# Minibinder variants against antibiotic biosynthesis monooxygenase

The target was antibiotic biosynthesis monooxygenase from Pseudomonadota.

Target sequence: MSRVAVPEDCVVVAFVSQRADEDPAYERMARRMLELAQEQPGFLAVESVRGADGLGITLSYWVDQASAAAWGTHPEHREAQRLGHERWYRWHDIRVMRLLSSRSGAGVTPPEPPPGPA

Starting binder sequence: NAAAIAAAEREAEREQRLFYRIIHRVYRAIKAGASPEEKRRLRRELTRRYRRLIRAHRELYRLSGDPDVLAEIAAFKRIYQVAMRGLQ

Computed backbone of the complex, before any changes:
Amino acid sequence: MSRVAVPEDCVVVAFVSQRADEDPAYERMARRMLELAQEQPGFLAVESVRGADGLGITLSYWVDQASAAAWGTHPEHREAQRLGHERWYRWHDIRVMRLLSSRSGAGVTPPEPPPGPA
Amino acid sequence: NAAAIAAAEREAEREQRLFYRIIHRVYRAIKAGASPEEKRRLRRELTRRYRRLIRAHRELYRLSGDPDVLAEIAAFKRIYQVAMRGLQ
């Protein structure tokens, strides 16, 4: 997952979900959806995490609301949403937002790795 | 050195702002039904901004070694390619 600064006033879609059980088919579909989204007109960036408890948050960033809406109605994405509802998620929420501002800060320097075994 | 890295960061940030400005103009023009002539002008301008953006970020990577800069370059390339397809 890489960091890319996105412009102010872009549209952010937050997909929050609770996965029921592990399923390799979910992993394949999720990977495909991320790949497909990157090819959509107006796509800017995506960030996604899923915790060990199955709670997941995906933020996708779009140049405008029309671009985000077109992705939401994309046939392959709608099929993935249907499967998620039927098989993979105990619940999910979708939130559409406009980015008002963003600021980046310096991070900590990662700790030095320990010396390797001899 | 730190001064060179800071200057490269400012240049990369400036080019990023300009790149996103042209990206917004591109999608607005596509939505408005831009003429073939306008699309050709936008393709040239977008390509010029993209080349400068990548040059600035490659210089930043050369000075800083920050792997996040490489990831940004890859993301900008995808954004550029999709926008160019919309201008065909």
């Amino acid at each position: 997952m890489s960091r890319v600064a996105v412009p102010e006033d872009c549209v952010v879609v937050a997909f929050v979900s609770q996965r029921a059980d592990e399923d390799p088919a979910y992993e394949r579909m999720a990977r495909r959806m991320l790949e497909l989204a990157q090819e959509q007109p107006g796509f800017l960036a995506v960030e996604s995490v899923r915790g060990a408890d199955g709670l997941g948050i995906t933020l996708s960033y779009w140049v405008d609301q029309a671009s985000a809406a077109a992705w939401g109605t994309h046939p392959e994405h709608r099929e993935a949403q249907r499967l998620g509802h039927e098989r993979w998620y105990r619940w999910h929420d979708i939130r559409v937002m406009r980015l008002l501002s963003s600021r980046s800060g310096a991070g900590v320097t990662p700790p030095e790795p320990p010396p390797g075994p001899a | 050195n730190a001064a060179a890295i800071a200057a490269a960061e400012r240049e990369a940030e400036r080019e990023q702002r300009l790149f996103y400005r042209i990206i917004h103009r591109v999608y607005r023009a596509i939505k408005a039904g831009a003429s073939p002539e306008e699309k050709r002008r936008l393709r040239r301008e977008l390509t010029r901004r993209y080349r400068r953006l990548i040059r600035a970020h490659r210089e930043l990577y050369r000075l800083s070694g920050d792997p996040d800069v490489l990831a940004e370059i890859a993301a900008f390339k995808r954004i550029y390619q999709v926008a160019m397809r919309g201008l065909q």

All structures and outcomes here came from computational prediction, and none was measured in an experiment.

## Glu72→Asp and Phe76→Pro

When Glu72→Asp and Phe76→Pro were introduced into the starting binder, the first baseline, predicted binding declined. Both sat in the binder's third helix, where Glu72 had only grazed target Arg3 and Phe76 had no stable contact. The variant could not be placed reliably on the target. Proline may have disrupted the helix, though its effect was not isolated.

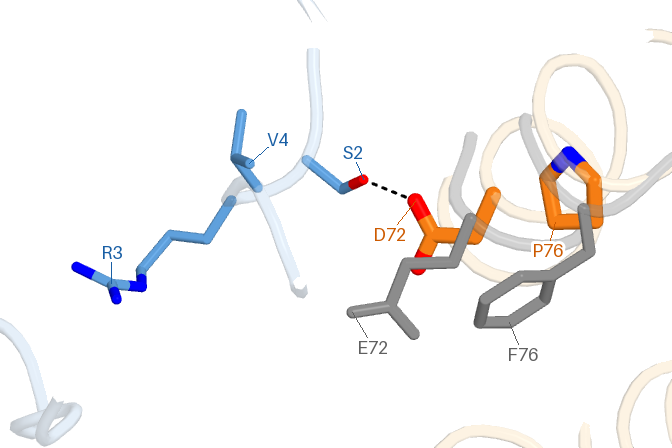
Glu72→Asp and Phe76→Pro near target Ser2, Arg3 and Val4, with old side chains gray, new ones orange and target residues blue. Each close-up shows one of several predicted models, with close polar atoms joined by dashes; only those that persist from model to model count as bonds in the text.

## Tyr27→Thr and Val82→His

Tyr27→Thr with Val82→His gave a much poorer predicted binder than the baseline. Tyr27, in the binder's first helix, had rested against target Pro41, Gly42 and Val63 and hydrogen-bonded to the Gly42 backbone, while binder Val82 lay against target Glu39. Threonine was probably too short to do tyrosine's job, but no dependable pose emerged to separate the two effects.

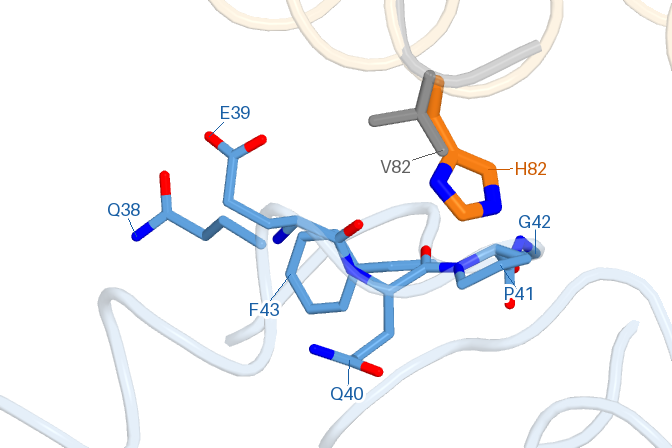
Val82→His, overlaid on the baseline pose, beside target residues Gln38 to Phe43.

## Gln16→Ile and Val82→Lys

Under Gln16→Ile and Val82→Lys, computed affinity fell sharply. Binder Gln16 had merely brushed target Ala5. Lysine at 82 might have paired with target Glu39, yet the variant's placement was uncertain, so a nearby opposite charge was no guarantee of a gain.

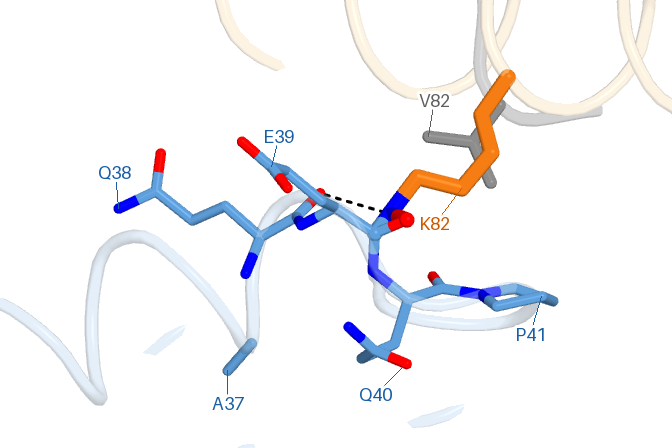
Val82→Lys beside target residues Ala37 to Pro41.

## Val82→Gln and Arg85→His

With Val82→Gln and Arg85→His in the baseline, modelled binding weakened. Both original residues had engaged target Glu39, the arginine through a salt bridge. Histidine, shorter and mostly neutral, would be a poor substitute in that pair, although no reliable pose confirmed this.

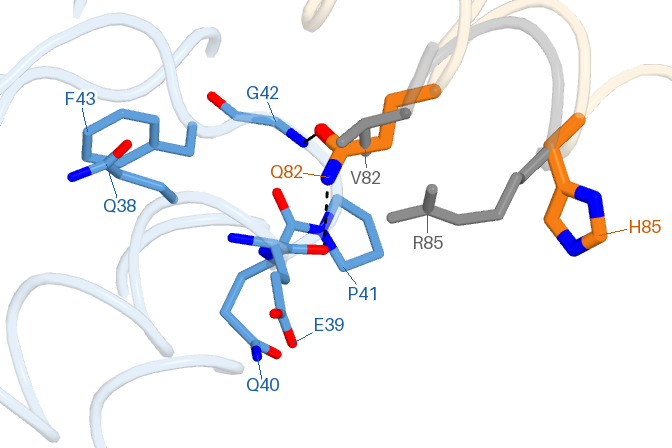
Val82→Gln and Arg85→His beside target residues Gln38 to Phe43.

## Gln16→Val and Ala75→Ile

Gln16→Val and Ala75→Ile made a binder predicted to be poorer than the baseline. Neither position had contributed much contact, and the variant had no well-defined pose. Both new residues are β-branched, which helices tend to disfavor, but the contacts did not explain the loss.

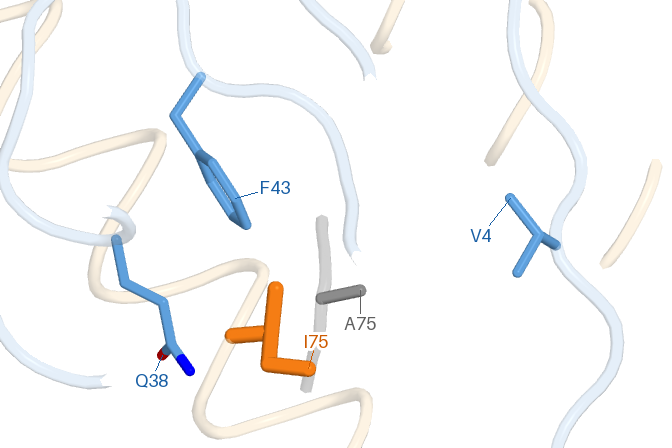
Ala75→Ile with target Val4, Gln38 and Phe43.

## Tyr27→Phe and Asp68→Gly

Under Tyr27→Phe and Asp68→Gly, expected affinity moved downward. Phenylalanine lacks the hydroxyl that presumably bonded to the backbone of target Gly42. Binder Asp68 had no lasting contact, but glycine could have loosened the third helix. With the pose unresolved, either replacement might have been responsible.

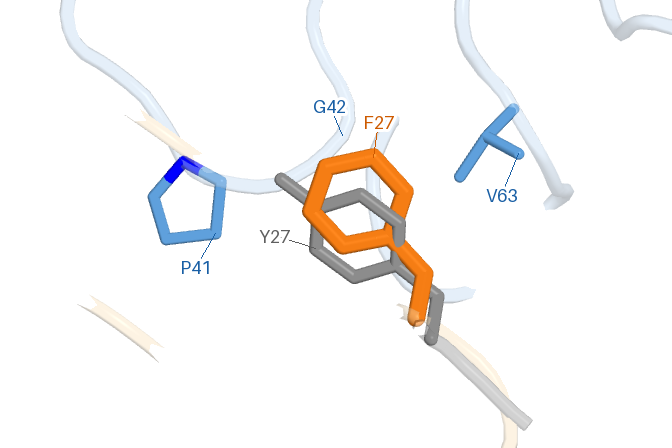
Tyr27→Phe, overlaid on the baseline pose, with target Pro41, Gly42 and Val63.

## Ala75→Glu and Arg78→Ile

When Ala75→Glu and Arg78→Ile were introduced, predicted binding declined steeply. Binder Arg78 had leaned on target Gln38 and made a hydrogen bond that an isoleucine side chain cannot supply. The variant found no convincing placement, leaving the new glutamate's role unclear. The starting design remained the baseline.

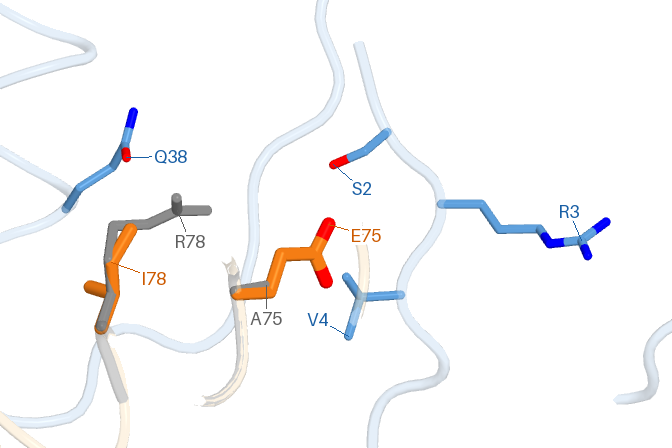
Ala75→Glu and Arg78→Ile, overlaid on the baseline pose, with target Ser2, Arg3, Val4 and Gln38.

## Tyr20→Phe and Glu72→Leu

Tyr20→Phe with Glu72→Leu gave a far better predicted binder. Binder Phe20 gave up a hydrogen bond to the backbone of target Ala5 but lay against that residue, while keeping target Val6, Pro7 and Leu44. Binder Leu72 reached target Val4 and Ala5, and binder Phe76 also met that alanine. Nonpolar cover seemed to suit this largely hydrophobic stretch. Both replacements were carried forward.

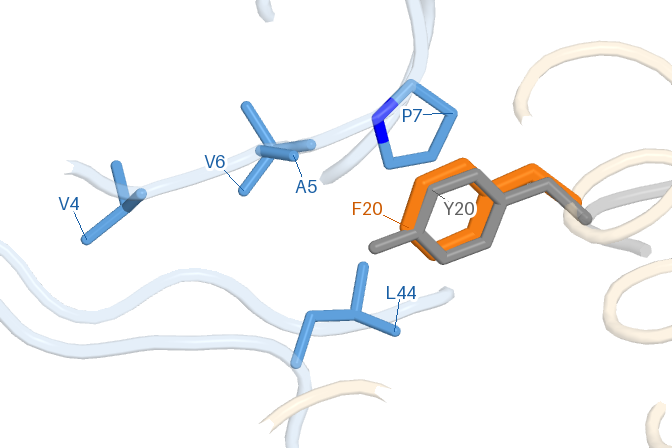
Tyr20→Phe with target Val4 to Pro7 and Leu44.

## Ala75→Gln and Gln81→Arg

Under Ala75→Gln and Gln81→Arg, computed affinity moved upward. Neither position had held a steady contact before. Binder Gln75 now touched target Val4 and Ala5 and hydrogen-bonded to the backbones of Ala5 and Leu44, a role suited to an amide that both donates and accepts. Binder Arg81 formed a salt bridge with target Glu39, whose backbone gained a bond from binder Arg85. This variant became the baseline.

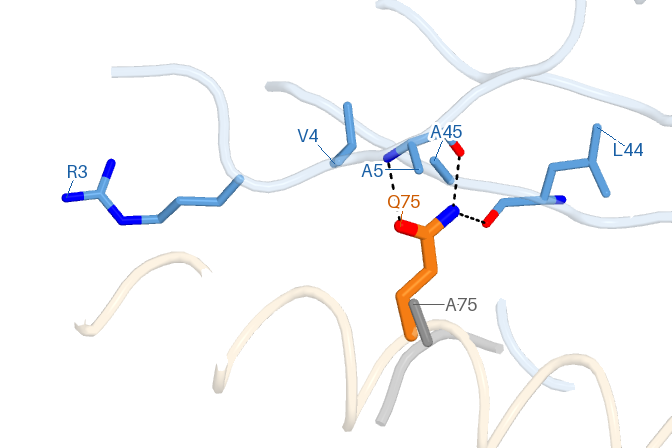
Ala75→Gln with target Arg3, Val4, Ala5, Leu44 and Ala45.

## His24→Phe and Leu72→Phe

When His24→Phe and Leu72→Phe entered the baseline, modelled binding improved. Binder His24 had touched only target Val63, whereas phenylalanine also reached Pro7 and Cys10, plausibly filling that nonpolar patch better. Binder Phe72 kept the leucine's contacts, by then target Arg3, Val4 and Ala5. Their contributions could not be separated, and both were kept.

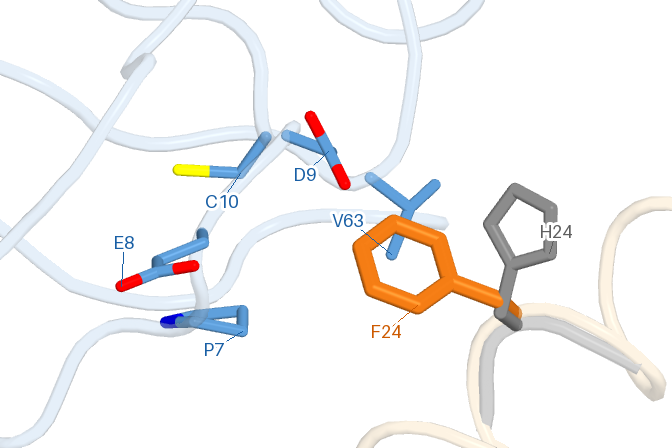
His24→Phe with target Pro7 to Cys10 and Val63.

## Phe20→Ile and Phe72→Trp

Phe20→Ile and Phe72→Trp produced a binder predicted to be far poorer than the baseline. Binder Ile20 retained only target Pro7, and binder Trp72 left target Val4 and Ala5 for Ser2 and a backbone hydrogen bond to Arg3. The baseline's salt bridge from binder Asp68 to target Arg3 also disappeared. Uncovering the hydrophobic stretch was a likely cause.

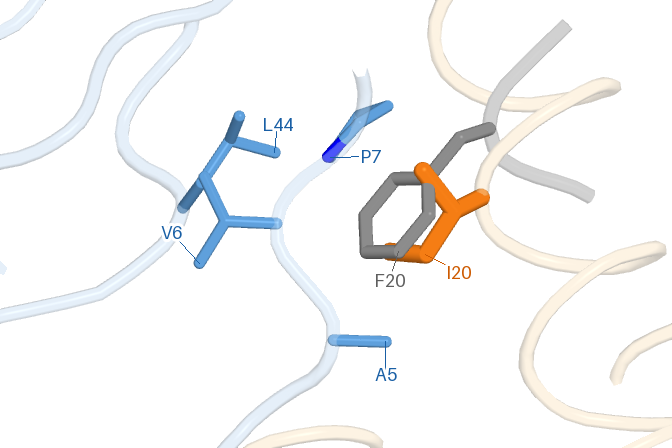
Phe20→Ile with target Ala5, Val6, Pro7 and Leu44.

## Phe20→Trp and Arg81→Leu

Under Phe20→Trp and Arg81→Leu, predicted affinity hardly moved. Binder Trp20 covered target Ala5, Val6 and Pro7 but missed Leu44, and binder Leu81 lost the salt bridge to target Glu39. That bridge appeared dispensable, unless the two effects cancelled. The baseline was unchanged.

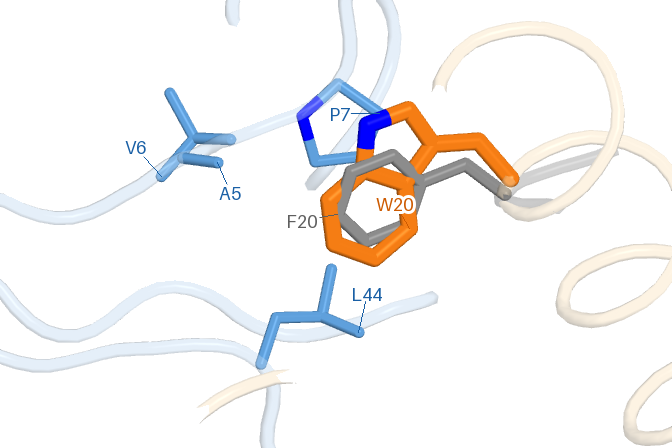
Phe20→Trp with target Ala5, Val6, Pro7 and Leu44.

## Phe24→Trp and Gln75→Met

When Phe24→Trp and Gln75→Met were introduced, computed binding dropped sharply. Methionine's side chain could not reproduce glutamine's hydrogen bonds to the target backbone, and tryptophan may have crowded target Pro7, Cys10 and Val63. Without a trustworthy pose, both explanations remained tentative.

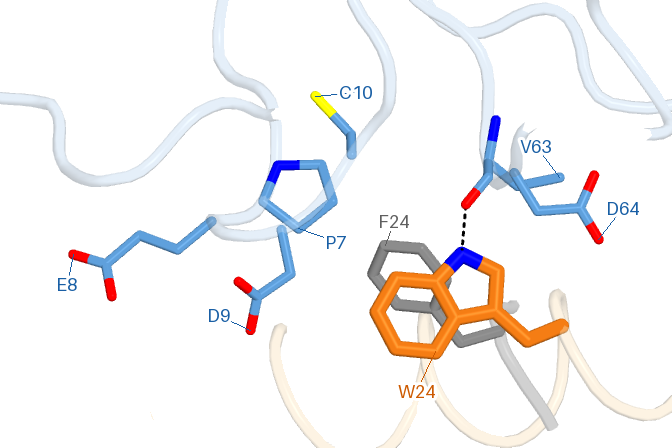
Phe24→Trp with target Pro7 to Cys10, Val63 and Asp64.

## Phe24→Leu and Ala71→Leu

Phe24→Leu with Ala71→Leu gave a poorer predicted binder. Binder Leu24 held target Val63 but lost Pro7 and Cys10, while position 71 only skimmed target Ser2 and Arg3 before and after. The contacts pointed to the missing ring at 24 as the likelier cause.

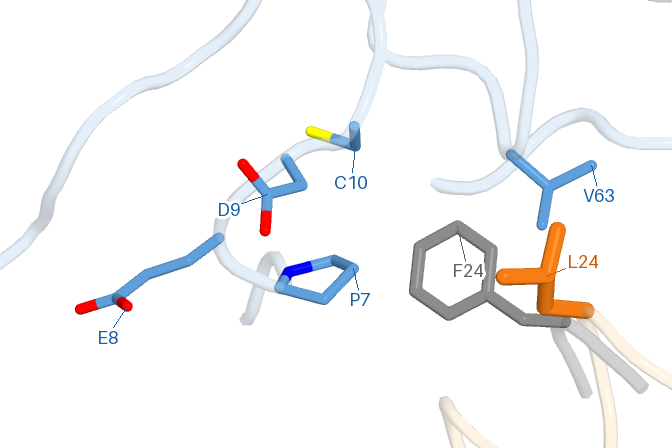
Phe24→Leu with target Pro7 to Cys10 and Val63.

## Phe24→Met and Val82→His

Under Phe24→Met and Val82→His, modelled affinity fell far below the baseline. Like leucine, binder Met24 reached only target Val63. Binder His82 added a hydrogen bond to target Glu39, but binder Arg85 lost both its salt bridge and its backbone bond there, suggesting that histidine displaced a more useful partner.

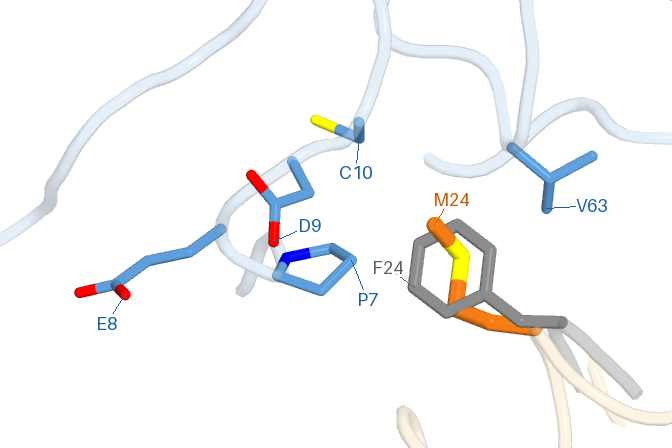
Phe24→Met with target Pro7 to Cys10 and Val63.

## Asp68→Glu and Gln75→Leu

With Asp68→Glu and Gln75→Leu in the baseline, predicted binding declined. The binder adopted a different pose, its Glu68 pairing with target Arg95 and its Leu75 meeting target Val16, Trp91 and Asp93. The former links to target Arg3, Ala5 and Leu44 may have helped fix the original placement.

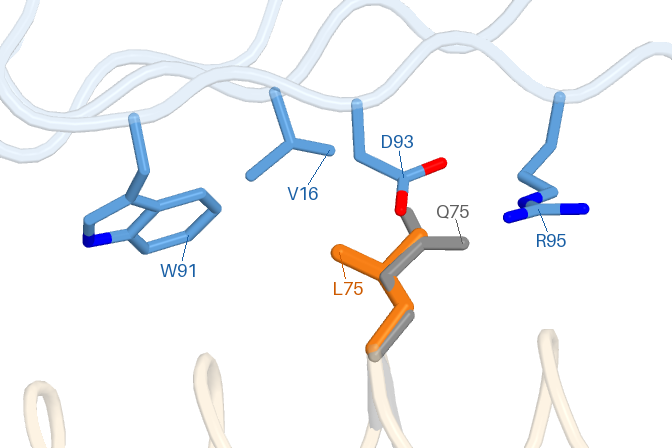
Gln75→Leu, with the old binder overlaid on the new pose, near target Val16, Trp91, Asp93 and Arg95.

## Phe20→Trp and Arg78→Gln

Phe20→Trp and Arg78→Gln made a binder predicted to be on par with the baseline. Binder Trp20 again covered target Ala5 to Pro7. Binder Gln78 lacked arginine's salt bridge but hydrogen-bonded to target Glu39 and the Gln38 backbone, which perhaps compensated. Neither replacement was kept.

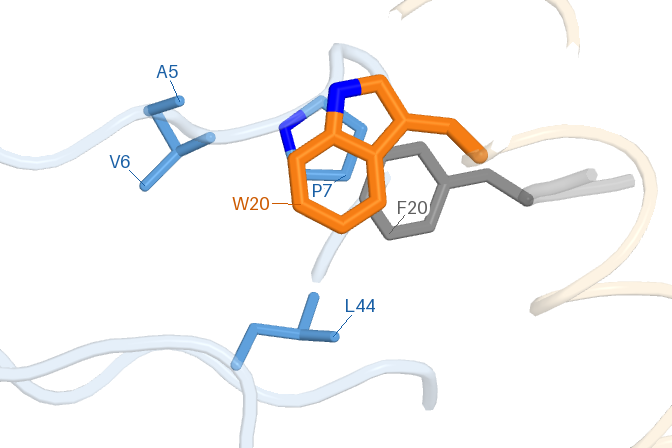
Phe20→Trp beside target Ala5 to Pro7 and Leu44.

## Val82→Gly and Arg85→Lys

Under Val82→Gly and Arg85→Lys, expected affinity moved downward. Neither new residue held target Glu39, binder Arg81 lost its bridge to it, and binder Arg78 no longer rested against target Gln38. Keeping a positive charge at 85 was apparently insufficient, at least with a flexible glycine one turn away.

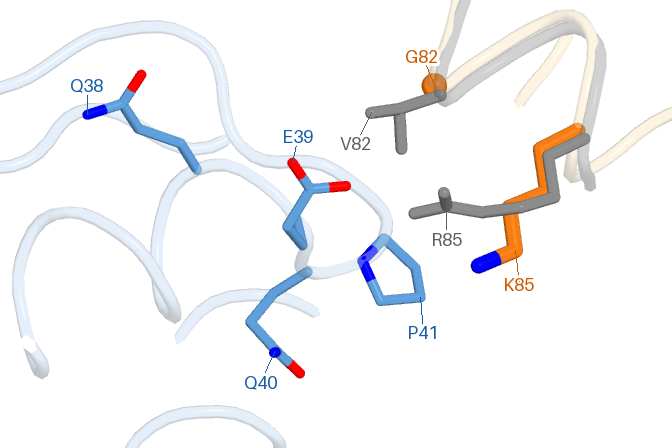
Val82→Gly and Arg85→Lys beside target residues Gln38 to Pro41.

## The best design

The best design carried Tyr20→Phe, His24→Phe, Glu72→Phe (by way of leucine), Ala75→Gln and Gln81→Arg. It was predicted to bind far better than the start, with a confidently modelled interface.

Final binder sequence: NAAAIAAAEREAEREQRLFFRIIFRVYRAIKAGASPEEKRRLRRELTRRYRRLIRAHRELYRLSGDPDVLAFIAQFKRIYRVAMRGLQ

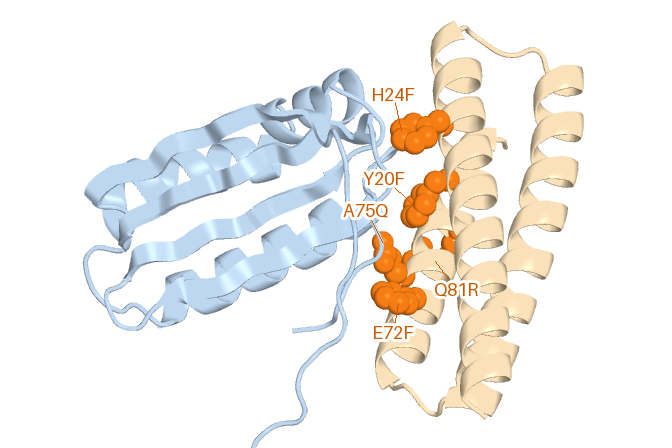
The whole final complex, with the target pale blue, the binder pale orange and side chains that differ from the start as orange spheres.

## What the predictions favored

The predictions favored aromatic cover of the target's N-terminal stretch and nearby Leu44 and Val63, supplied by phenylalanines at binder positions 20, 24, 72 and 76 with help from Ile79. Tryptophan appeared tolerable at 20. They also favored side chains that hydrogen-bond to the target backbone, namely binder Tyr27 and Gln75. Around target Gln38 and Glu39, the preferred binder arrangement was arginine or glutamine at 78, a compact valine at 82 and arginine at 85, with Arg81 seemingly optional. Binder Asp68 added a salt bridge to target Arg3.

Because replacements came in pairs, the cautions are provisional. The predictions argued against isoleucine at 20 or 78, leucine, methionine or tryptophan at 24, and tryptophan at 72. They also disfavored nonpolar substitutes for binder Gln75, the replacements tried at 27, 82 and 85, and proline or glycine within the third helix.